Reading a nanobody interface with a bacterial HNH domain protein

Target sequence: MPCQLCQRPVDDLTEHHLVPRQHTRRRQLPTSETVLLCRPCHKQIHTLFDNHTLARDLNTLEQLQAEPKLQTFVAWVRKQQPHKRVRSYR

Starting nanobody: QVQLVESGGGLVQAGGSLRLSCAASGSTFSIAAMGWYRQAPGKQRDFLAVITSGGTTTYADSVKGRFTISRDNAKNTAYLQMNSLKVEDTAVYYCAAQLPRNLSKTYWGQGTQVTVSS

Predicted starting complex, target first:
């Protein structure tokens, strides 16, 4: 299945917890829902945003898709070949 | 470890609706990501929709607003509600599953034929 953020058909999908596990564990909450992201998109999210920001402001797929820095990254990564290793930027 | 059986295909007039079902066997449906694909003769298999185990959905642009993926974990079943069908929706429709343990492995059903007449 494709990455739920960039929609590239890739073989290297990972699970991203919409609320970071560190945040839910510290509050003794259940582990959050996951979404399926390619490795570049998953790494970029954690490069750009700390766990507090993810838990507060970017805890749904819709919020991630609307985030301007992620939209810029997605536009760039969609020009890359599947399985190409891409680096993350702050 | 997952066996998938699609049902609900058939002949329908353009503008009509059809609901596909994907019954899963095995113990892992509740943690699986479930998806729908289709393949017309001589064409590549196209992604249509995915639903995660937690219910988050993503759609291909070609079917947004017309198709709805859903799941019922108590019945080990995923669904594809197809509305406003067009002749170009004619294809074999496939259910797919991916498990968190190995997201590089896709389990496929046998497919169900959907034919849309004008």
């Amino acid at each position: 299945m494709p990455c739920q953020l960039c929609q590239r058909p890739v073989d290297d999908l990972t699970e991203h917890h919409l609320v970071p596990r560190q945040h839910t564990r510290r509050r003794q909450l259940p582990t959050s829902e996951t979404v399926l992201l390619c490795r570049p998109c998953h790494k970029q999210i954690h490069t750009l945003f700390d766990n507090h920001t993810l838990a507060r402001d970017l805890n749904t797929l819709e919020q991630l898709q609307a985030e301007p820095k992620l939209q810029t990254f997605v536009a760039w990564v969609r020009k890359q070949q599947p399985h190409k290793r891409v680096r993350s930027y702050r | 470890q997952v066996q998938l059986v699609e049902s609900g295909g058939g002949l329908v007039q353009a503008g009509g609706s059809l609901r596909l079902s994907c019954a899963a066997s095995g113990s892992t449906f509740s943690i699986a990501a479930m998806g729908w694909y289709r393949q017309a003769p001589g064409k590549q298999r196209d992604f249509l929709a995915v639903i995660t185990s937690g219910g988050t959905t993503t759609y291909a642009d070609s079917v947004k607003g017309r198709f709805t993926i859903s799941r019922d974990n108590a019945k080990n079943t995923a669904y594809l509600q197809m509305n406003s069908l067009k002749v170009e929706d004619t294809a074999v429709y496939y259910c797919a599953a991916q498990l968190p343990r190995n997201l590089s492995k896709t389990y496929w059903g046998q497919g169900t034929q959907v034919t849309v007449s004008s």

The target is a bacterial HNH domain-containing protein, possibly just one domain of it. The site takes in the N-terminal loop (Met1, Pro2, Gln4, Gln7, Asp11), strand residues Leu13 to Glu15 and Thr34 to Leu36, the nearby loop residues Leu18 and Glu33, and helical Leu61 and Gln65. Numbering runs sequentially along each chain and follows no antibody scheme.

At the start, the nanobody's framework and CDR2 cover the target's N-terminus, with Phe47 on Pro2 and Val50 on Met1 and Gln4. CDR2 also reaches Glu33, while CDR3 lies over Met1 and the strands. All structures and effects here come from computation, and none from experiment. Every mutation is in the nanobody, and each mutant is made from, and compared with, the best design so far.

We begin with T56N in CDR2. Thr56 hydrogen-bonds to the target's Glu33 and rests against Val35 and Leu61. By the model, the mutant is more likely to bind, and it becomes the best design so far. Asn56 keeps the Glu33 bond and the Val35 contact, leaves Leu61, and adds a backbone hydrogen bond to Gln4, while nanobody Thr58 now meets Gln7. A small polar residue that links Glu33 and Gln4 probably steadies this loop on the target.

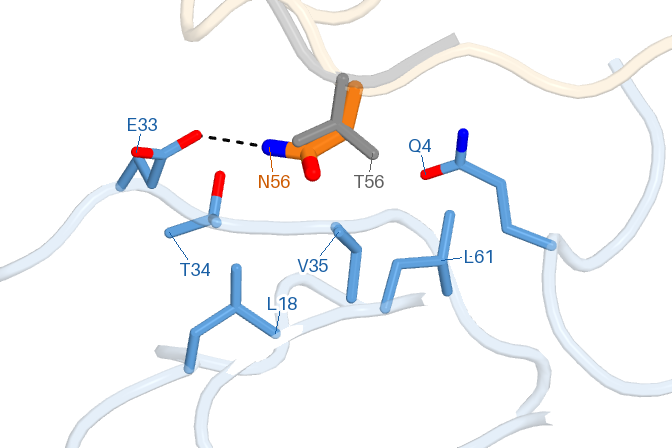
T56N near target Gln4, Glu33, Val35 and Leu61, with the old side chain gray, the new one orange and target residues blue. These views use one predicted model apiece and draw its polar contacts as dashes; a bond that most other predictions lack is treated as absent in the text.

Y59R replaces a CDR2 tyrosine that only grazes the target's Gln7. The predicted chance of binding is about the same, and Tyr59 stays. Arginine is just as remote from Gln7, so the position seems too peripheral for the change to register.

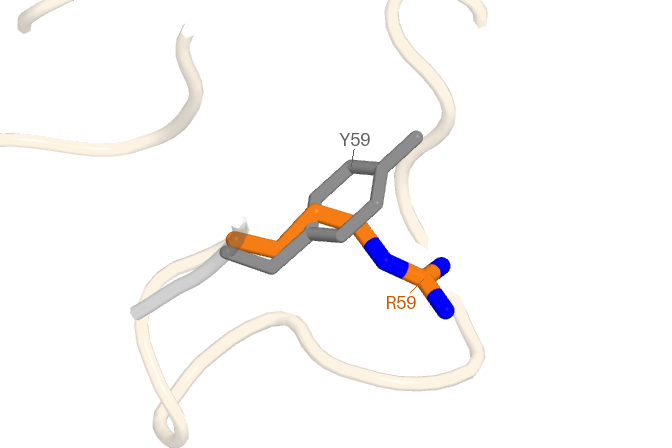
Y59R, with no target residue near enough to be drawn.

P100R/K105H changes CDR3. Pro100 lies against the target's Glu15, and Lys105 has no lasting contact. The model finds this mutant more likely to bind, so both mutations are carried forward. Arg100 still lies against Glu15 and now forms a salt bridge with it, whereas His105 stays clear of the target. Elsewhere Asn56 picks up Leu61, and nanobody Gln98 loses its hydrogen bond to the Met1 backbone. The new charge pair is the likeliest explanation, although neither mutation is tested alone.

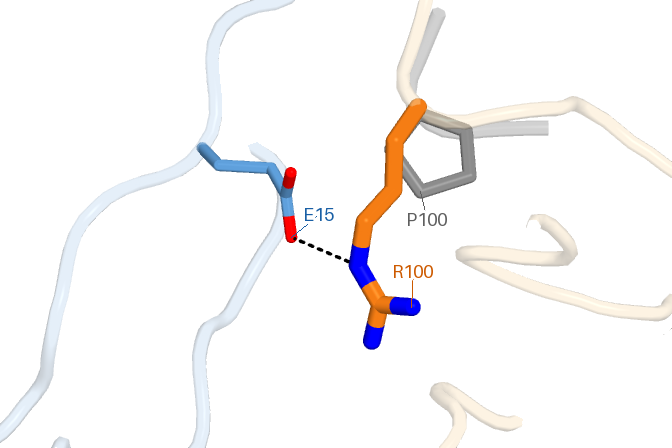
P100R beside target Glu15.

N56M/T58W returns to CDR2, where Asn56 bonds to the target's Gln4 and Glu33 and touches Val35 and Leu61, and Thr58 bonds to Gln4 and touches Gln7. Binding becomes far less likely in the model, and the mutant is dropped. No reliable docking emerges, so there are no new contacts to read. Large hydrophobic residues may be a poor fit among these polar partners.

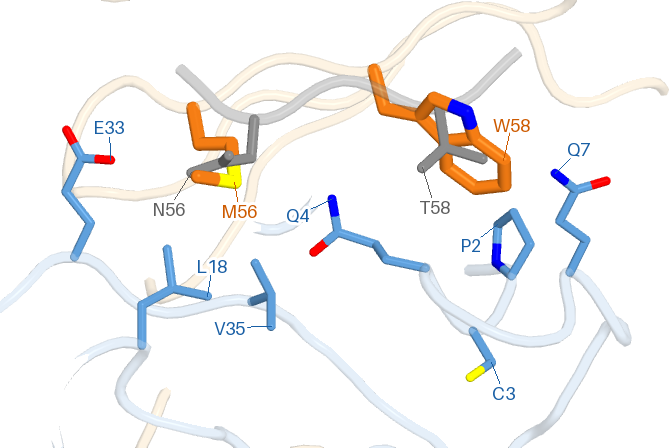
N56M/T58W near target Gln4, Gln7, Glu33 and Val35.

G54F puts a ring on a CDR2 glycine that just brushes the target's Glu33. This mutant is much less likely to bind, by the model, and Gly54 remains. Phe54 does settle against Glu33 and Thr34, but Asn56 loses Leu61. Glycine permits backbone angles that other residues resist, and the loop may depend on that freedom.

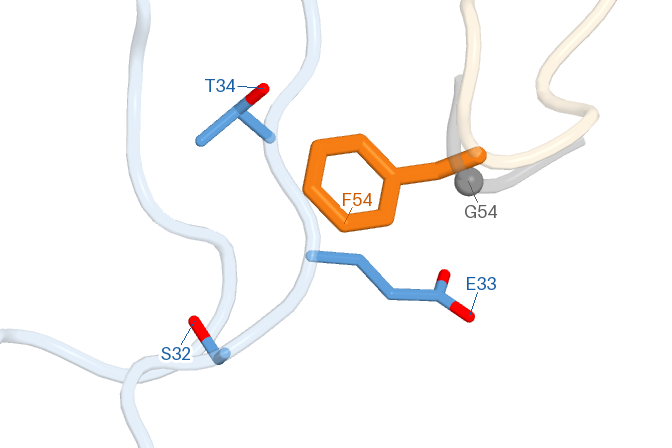
G54F beside target Ser32, Glu33 and Thr34.

T58L/L103R alters both CDR2 and CDR3. Thr58 contacts the target's Gln4 and Gln7, and Leu103 sits on Leu13, Thr14 and Leu36. The modelled likelihood of binding falls sharply, and neither mutation is kept. The nanobody's placement is now uncertain. Bringing a charge onto a largely hydrophobic patch could be costly, as could removing the hydroxyl at 58.

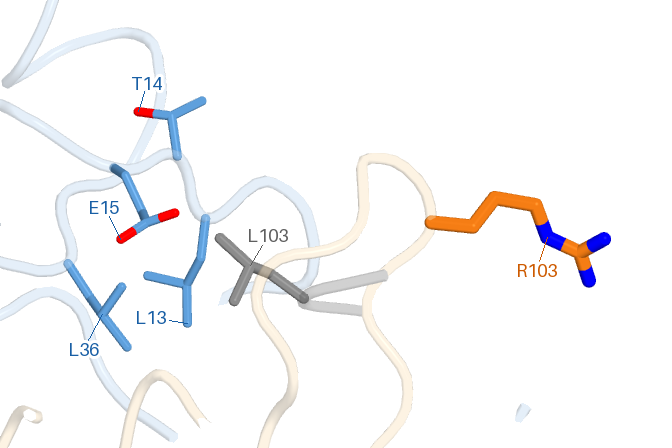
L103R laid onto the earlier design's pose, near target Leu13, Thr14, Glu15 and Leu36.

Y59S/Q98A shortens the tyrosine that grazes Gln7 and the CDR3 glutamine that rests on the target's Met1. By the model, binding is about as likely as before, and the best design so far stands. Ser59 remains marginal, and Ala98 still touches Met1. Nanobody Ser104 gains a contact with Asp11, while framework Tyr37 loses one with Met1. Neither original side chain appears essential.

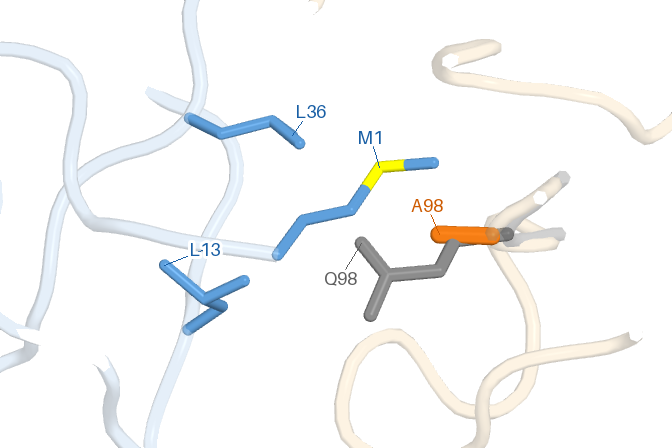
Q98A near target Met1, Leu13 and Leu36.

G54R/L103Y replaces the glycine near the target's Glu33 and the leucine on Leu13, Thr14 and Leu36. The mutant is predicted to be far less likely to bind and is set aside. The model cannot place it with confidence. Arginine near a glutamate looks attractive on paper, but any benefit may be outweighed by the loss of glycine or by the ring at 103.

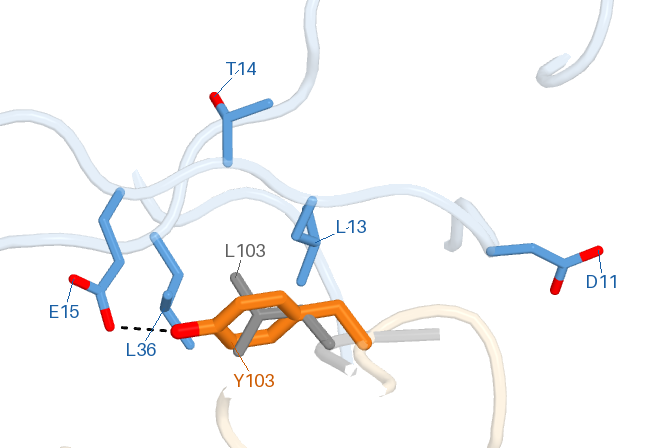
L103Y near target Asp11, Leu13, Thr14, Glu15 and Leu36.

L103I exchanges that same leucine, on Leu13, Thr14 and Leu36, for its isomer. The model rates binding much less likely, so leucine stays. Ile103 keeps the target's two leucines but loses Thr14, and a new hydrogen bond from nanobody Ser104 to the Asp11 backbone does not make up the difference. Isoleucine is similarly hydrophobic but branches closer to the backbone, which suggests that this patch selects for shape.

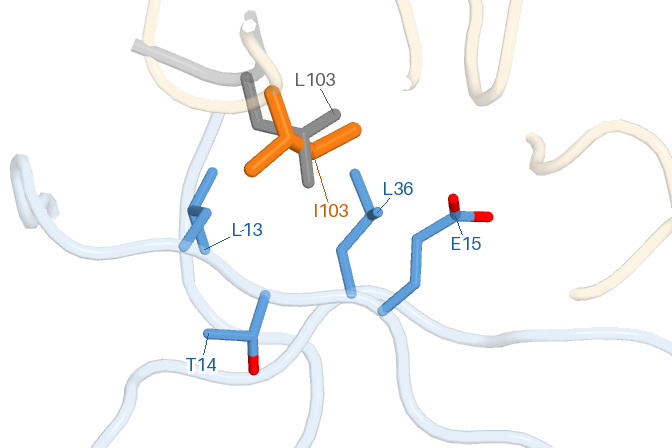
L103I against target Leu13, Thr14, Glu15 and Leu36.

A32P/A33M moves to CDR1. Ala32 lightly touches the target's Glu15 and Leu36, and Ala33 lightly touches Met1 and Leu36. This pair is less likely to bind, by the model, and is not kept. Pro32 only skims Glu15, but Met33 packs against Met1, Gln4 and Leu36, and nanobody Val50 gains Pro2. The added contacts do not explain the decline, though proline might strain the loop.

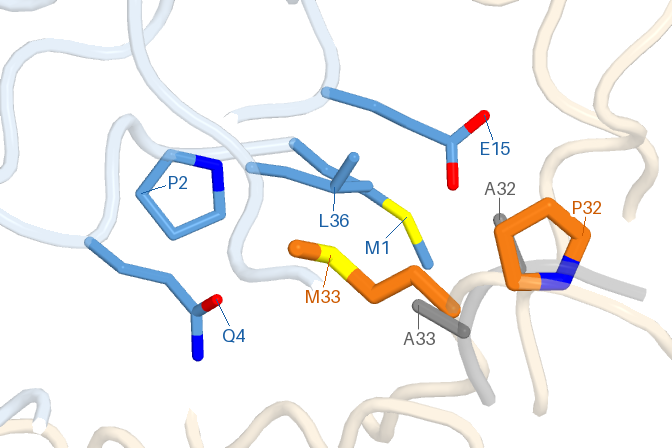
A32P/A33M near target Met1, Pro2, Gln4, Glu15 and Leu36.

N56R/T58D places charges where Asn56 bonds to the target's Glu33 and Gln4, and where Thr58 meets Gln4 and Gln7. Predicted binding is far less likely, and the mutant is discarded. No dependable complex is obtained. Short neutral residues may fit here better than charged ones, but the two effects cannot be separated.

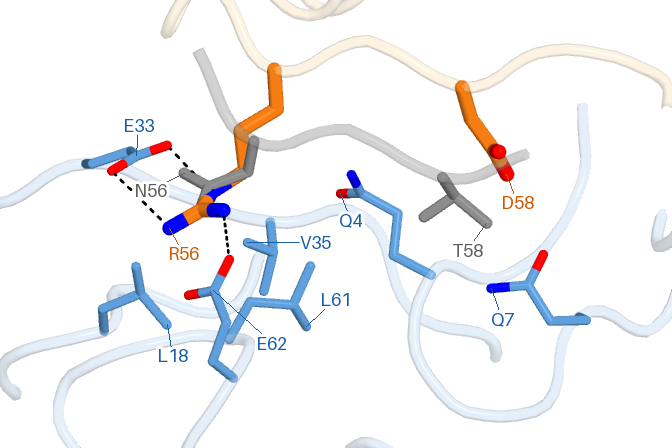
N56R/T58D near target Gln4, Gln7, Glu33, Val35 and Leu61.

T58I/L103I changes the threonine bonded to the target's Gln4 and the leucine on the Leu13 patch. In the model it is much less likely to bind, and the best design so far is unchanged. Its position on the target is unresolved. Since L103I alone is already very costly, we learn little about isoleucine at 58.

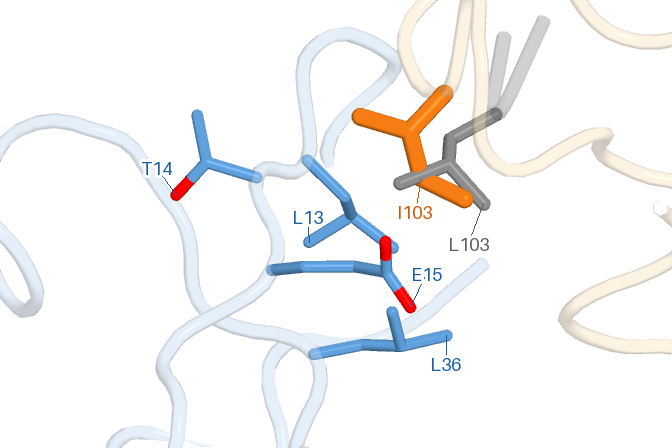
L103I near target Leu13, Thr14, Glu15 and Leu36.

G35L/L103W enlarges a CDR1 glycine that scarcely reaches the target's Met1, along with the leucine on Leu13, Thr14 and Leu36. The computed chance of binding drops steeply, and both mutations are left behind. No convincing arrangement is found. Either larger side chain could be crowding the interface.

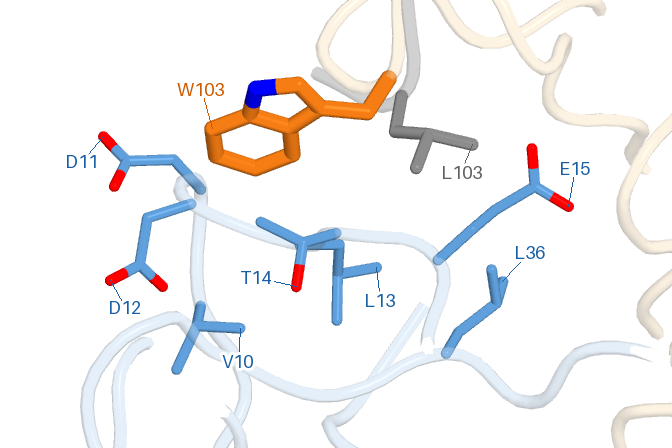
L103W laid onto the earlier design's pose, near target Val10 to Glu15 and Leu36.

T57A/R101E involves Thr57 in CDR2, in faint contact with the target's Gln4 and Leu61, and Arg101 in CDR3, which has no regular partner. The mutant is more likely to bind, by the model, and becomes the best design so far. Ala57 is equally marginal, and Glu101 has no partner either. Nanobody Thr58 now simply rests on Gln4, giving up its hydrogen bond and its Gln7 contact. These contacts do not account for the gain, and neither mutation can be credited alone.

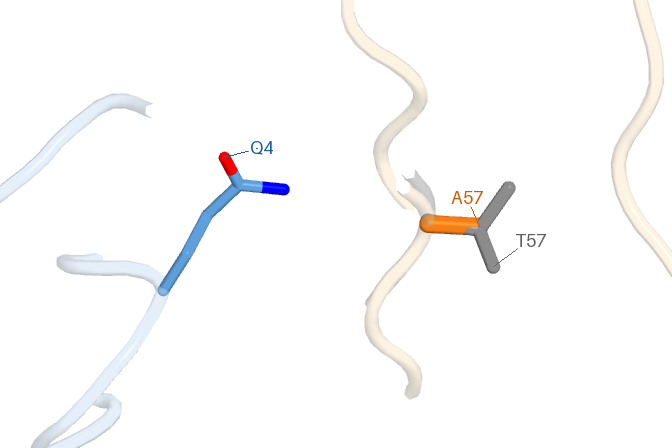
T57A near target Gln4.

A33G/L103Y trims the alanine close to the target's Met1 and Leu36 and swaps the leucine on Leu13, Thr14 and Leu36 for tyrosine. The model makes binding far less likely, so neither is adopted. Gly33 stays marginal. Tyr103 keeps Leu13 and both touches and hydrogen-bonds to Glu15, but leaves Thr14 and Leu36. Nanobody Thr52 gains Leu36 and a bond to the Thr34 backbone. New hydrogen bonds apparently cannot replace leucine's fit, though the glycine may also contribute.

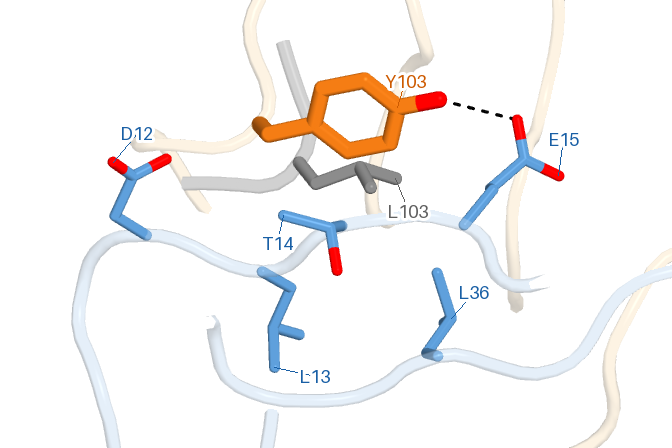
L103Y near target Asp12, Leu13, Thr14, Glu15 and Leu36.

Q98R/S104D adds charges to CDR3, where Gln98 rests on the target's Met1 and Ser104 hardly touches Asp11. Binding is less likely by the model, and the mutant goes no further. Arg98 still contacts Met1, and Asp104 lies near Asp11 and Asp12. In the nanobody, Ala33 gains Met1 and Leu36 and Tyr37 bonds to the Met1 backbone, but Val50 and Thr58 both lose Gln4. Repulsion between aspartates and the looser hold on Gln4 are both plausible causes.

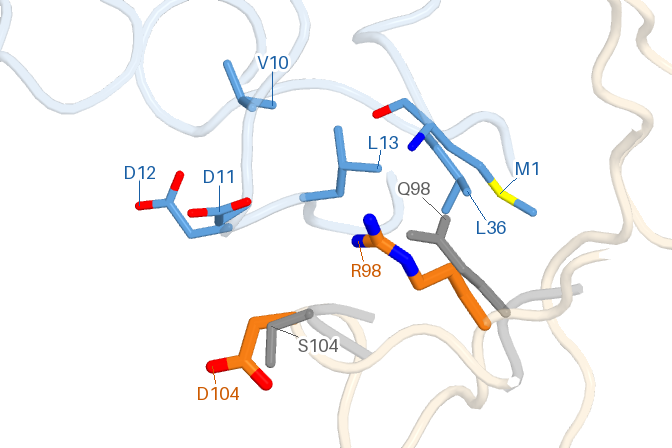
Q98R/S104D near target Met1, Asp11, Asp12, Leu13 and Leu36.

A33F/L103F puts rings in place of Ala33, near the target's Met1 and Leu36, and Leu103, which also contacts Leu36. This mutant is much less likely to bind in the model and is dropped. It has no trustworthy binding geometry. With both positions facing Leu36, there may be too little room for the rings.

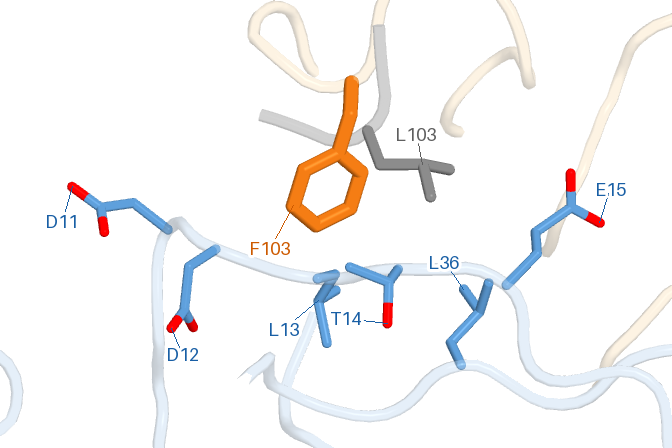
L103F laid onto the earlier design's pose, near target Asp11 to Glu15 and Leu36.

T52L/A57V changes CDR2, where Thr52 skims the target's Gln4, Thr34, Val35 and Leu36, and Ala57 skims Gln4 and Leu61. By the model, binding is far less likely, and both original residues stay. Leu52 packs against Gln4, Val35 and Leu36, while Val57 has no stable contact. Nanobody Ala33 gains Met1 and Thr58 regains its Gln4 bond, but Tyr37 loses Met1, Val50 loses Gln4, and Asn56 loses its backbone bond to Gln4. The larger residue at 52 may be displacing its neighbors.

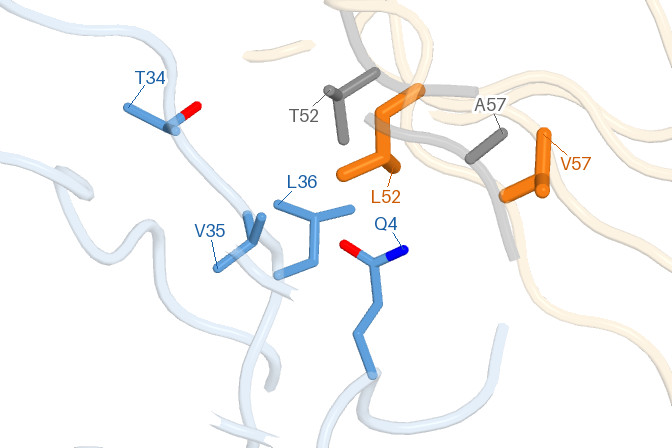
T52L/A57V near target Gln4, Thr34, Val35 and Leu36.

T52I changes only that threonine, lying lightly against Gln4 and Thr34 to Leu36. The model again finds binding much less likely, and Thr52 is retained. The complex cannot be placed reliably. Together with the leucine mutant, this suggests that 52 needs threonine's small size or its hydroxyl, and that light contact need not mean spare room.

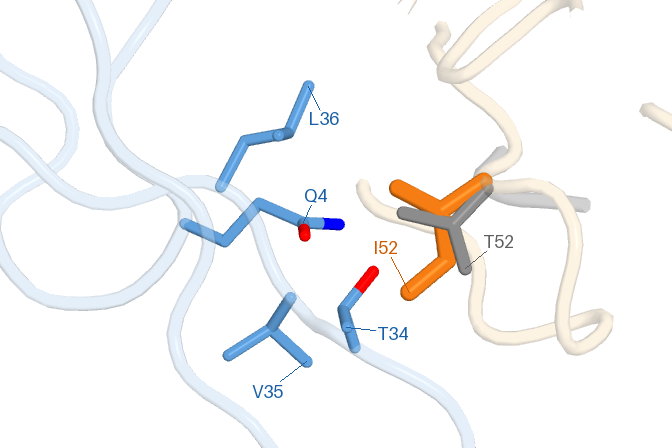
T52I near target Gln4, Thr34, Val35 and Leu36.

The best design overall carries T56N/T57A/P100R/R101E/K105H. By the model it is far more likely to bind than the starting nanobody, and its interface is predicted with confidence.

Final nanobody: QVQLVESGGGLVQAGGSLRLSCAASGSTFSIAAMGWYRQAPGKQRDFLAVITSGGNATYADSVKGRFTISRDNAKNTAYLQMNSLKVEDTAVYYCAAQLRENLSHTYWGQGTQVTVSS

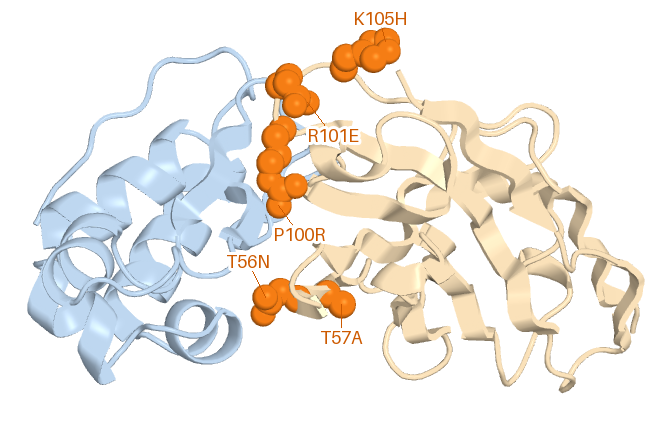
The whole final complex, with the target pale blue, the nanobody pale orange and the side chains that differ from the start as orange spheres.

For this target, the predictions favor leucine at nanobody position 103, fitted onto the target's Leu13, Thr14 and Leu36. Every mutant that replaces it fares far worse, although only isoleucine is tested alone. They favor asparagine at 56, linking Gln4 and Glu33 while touching Val35 and Leu61, and arginine at 100 opposite Glu15, with the caution that it arrives alongside His105. The target's N-terminal residues are covered by nanobody Tyr37, Phe47, Val50, Thr58 and Gln98. Positions 59 and 98 show some tolerance, and Ala57 with Glu101 helps for reasons the contacts leave unclear.

The predictions also favor keeping Gly54 and Thr52 and, on the weaker evidence of paired mutations, Thr58 and the small CDR1 residues. They argue against bulk in these places and, more tentatively, against an acidic residue facing Asp11 and Asp12. In these models, extra contacts often come with a worse design, and the side chain to prefer is the one that fits without disturbing its neighbors.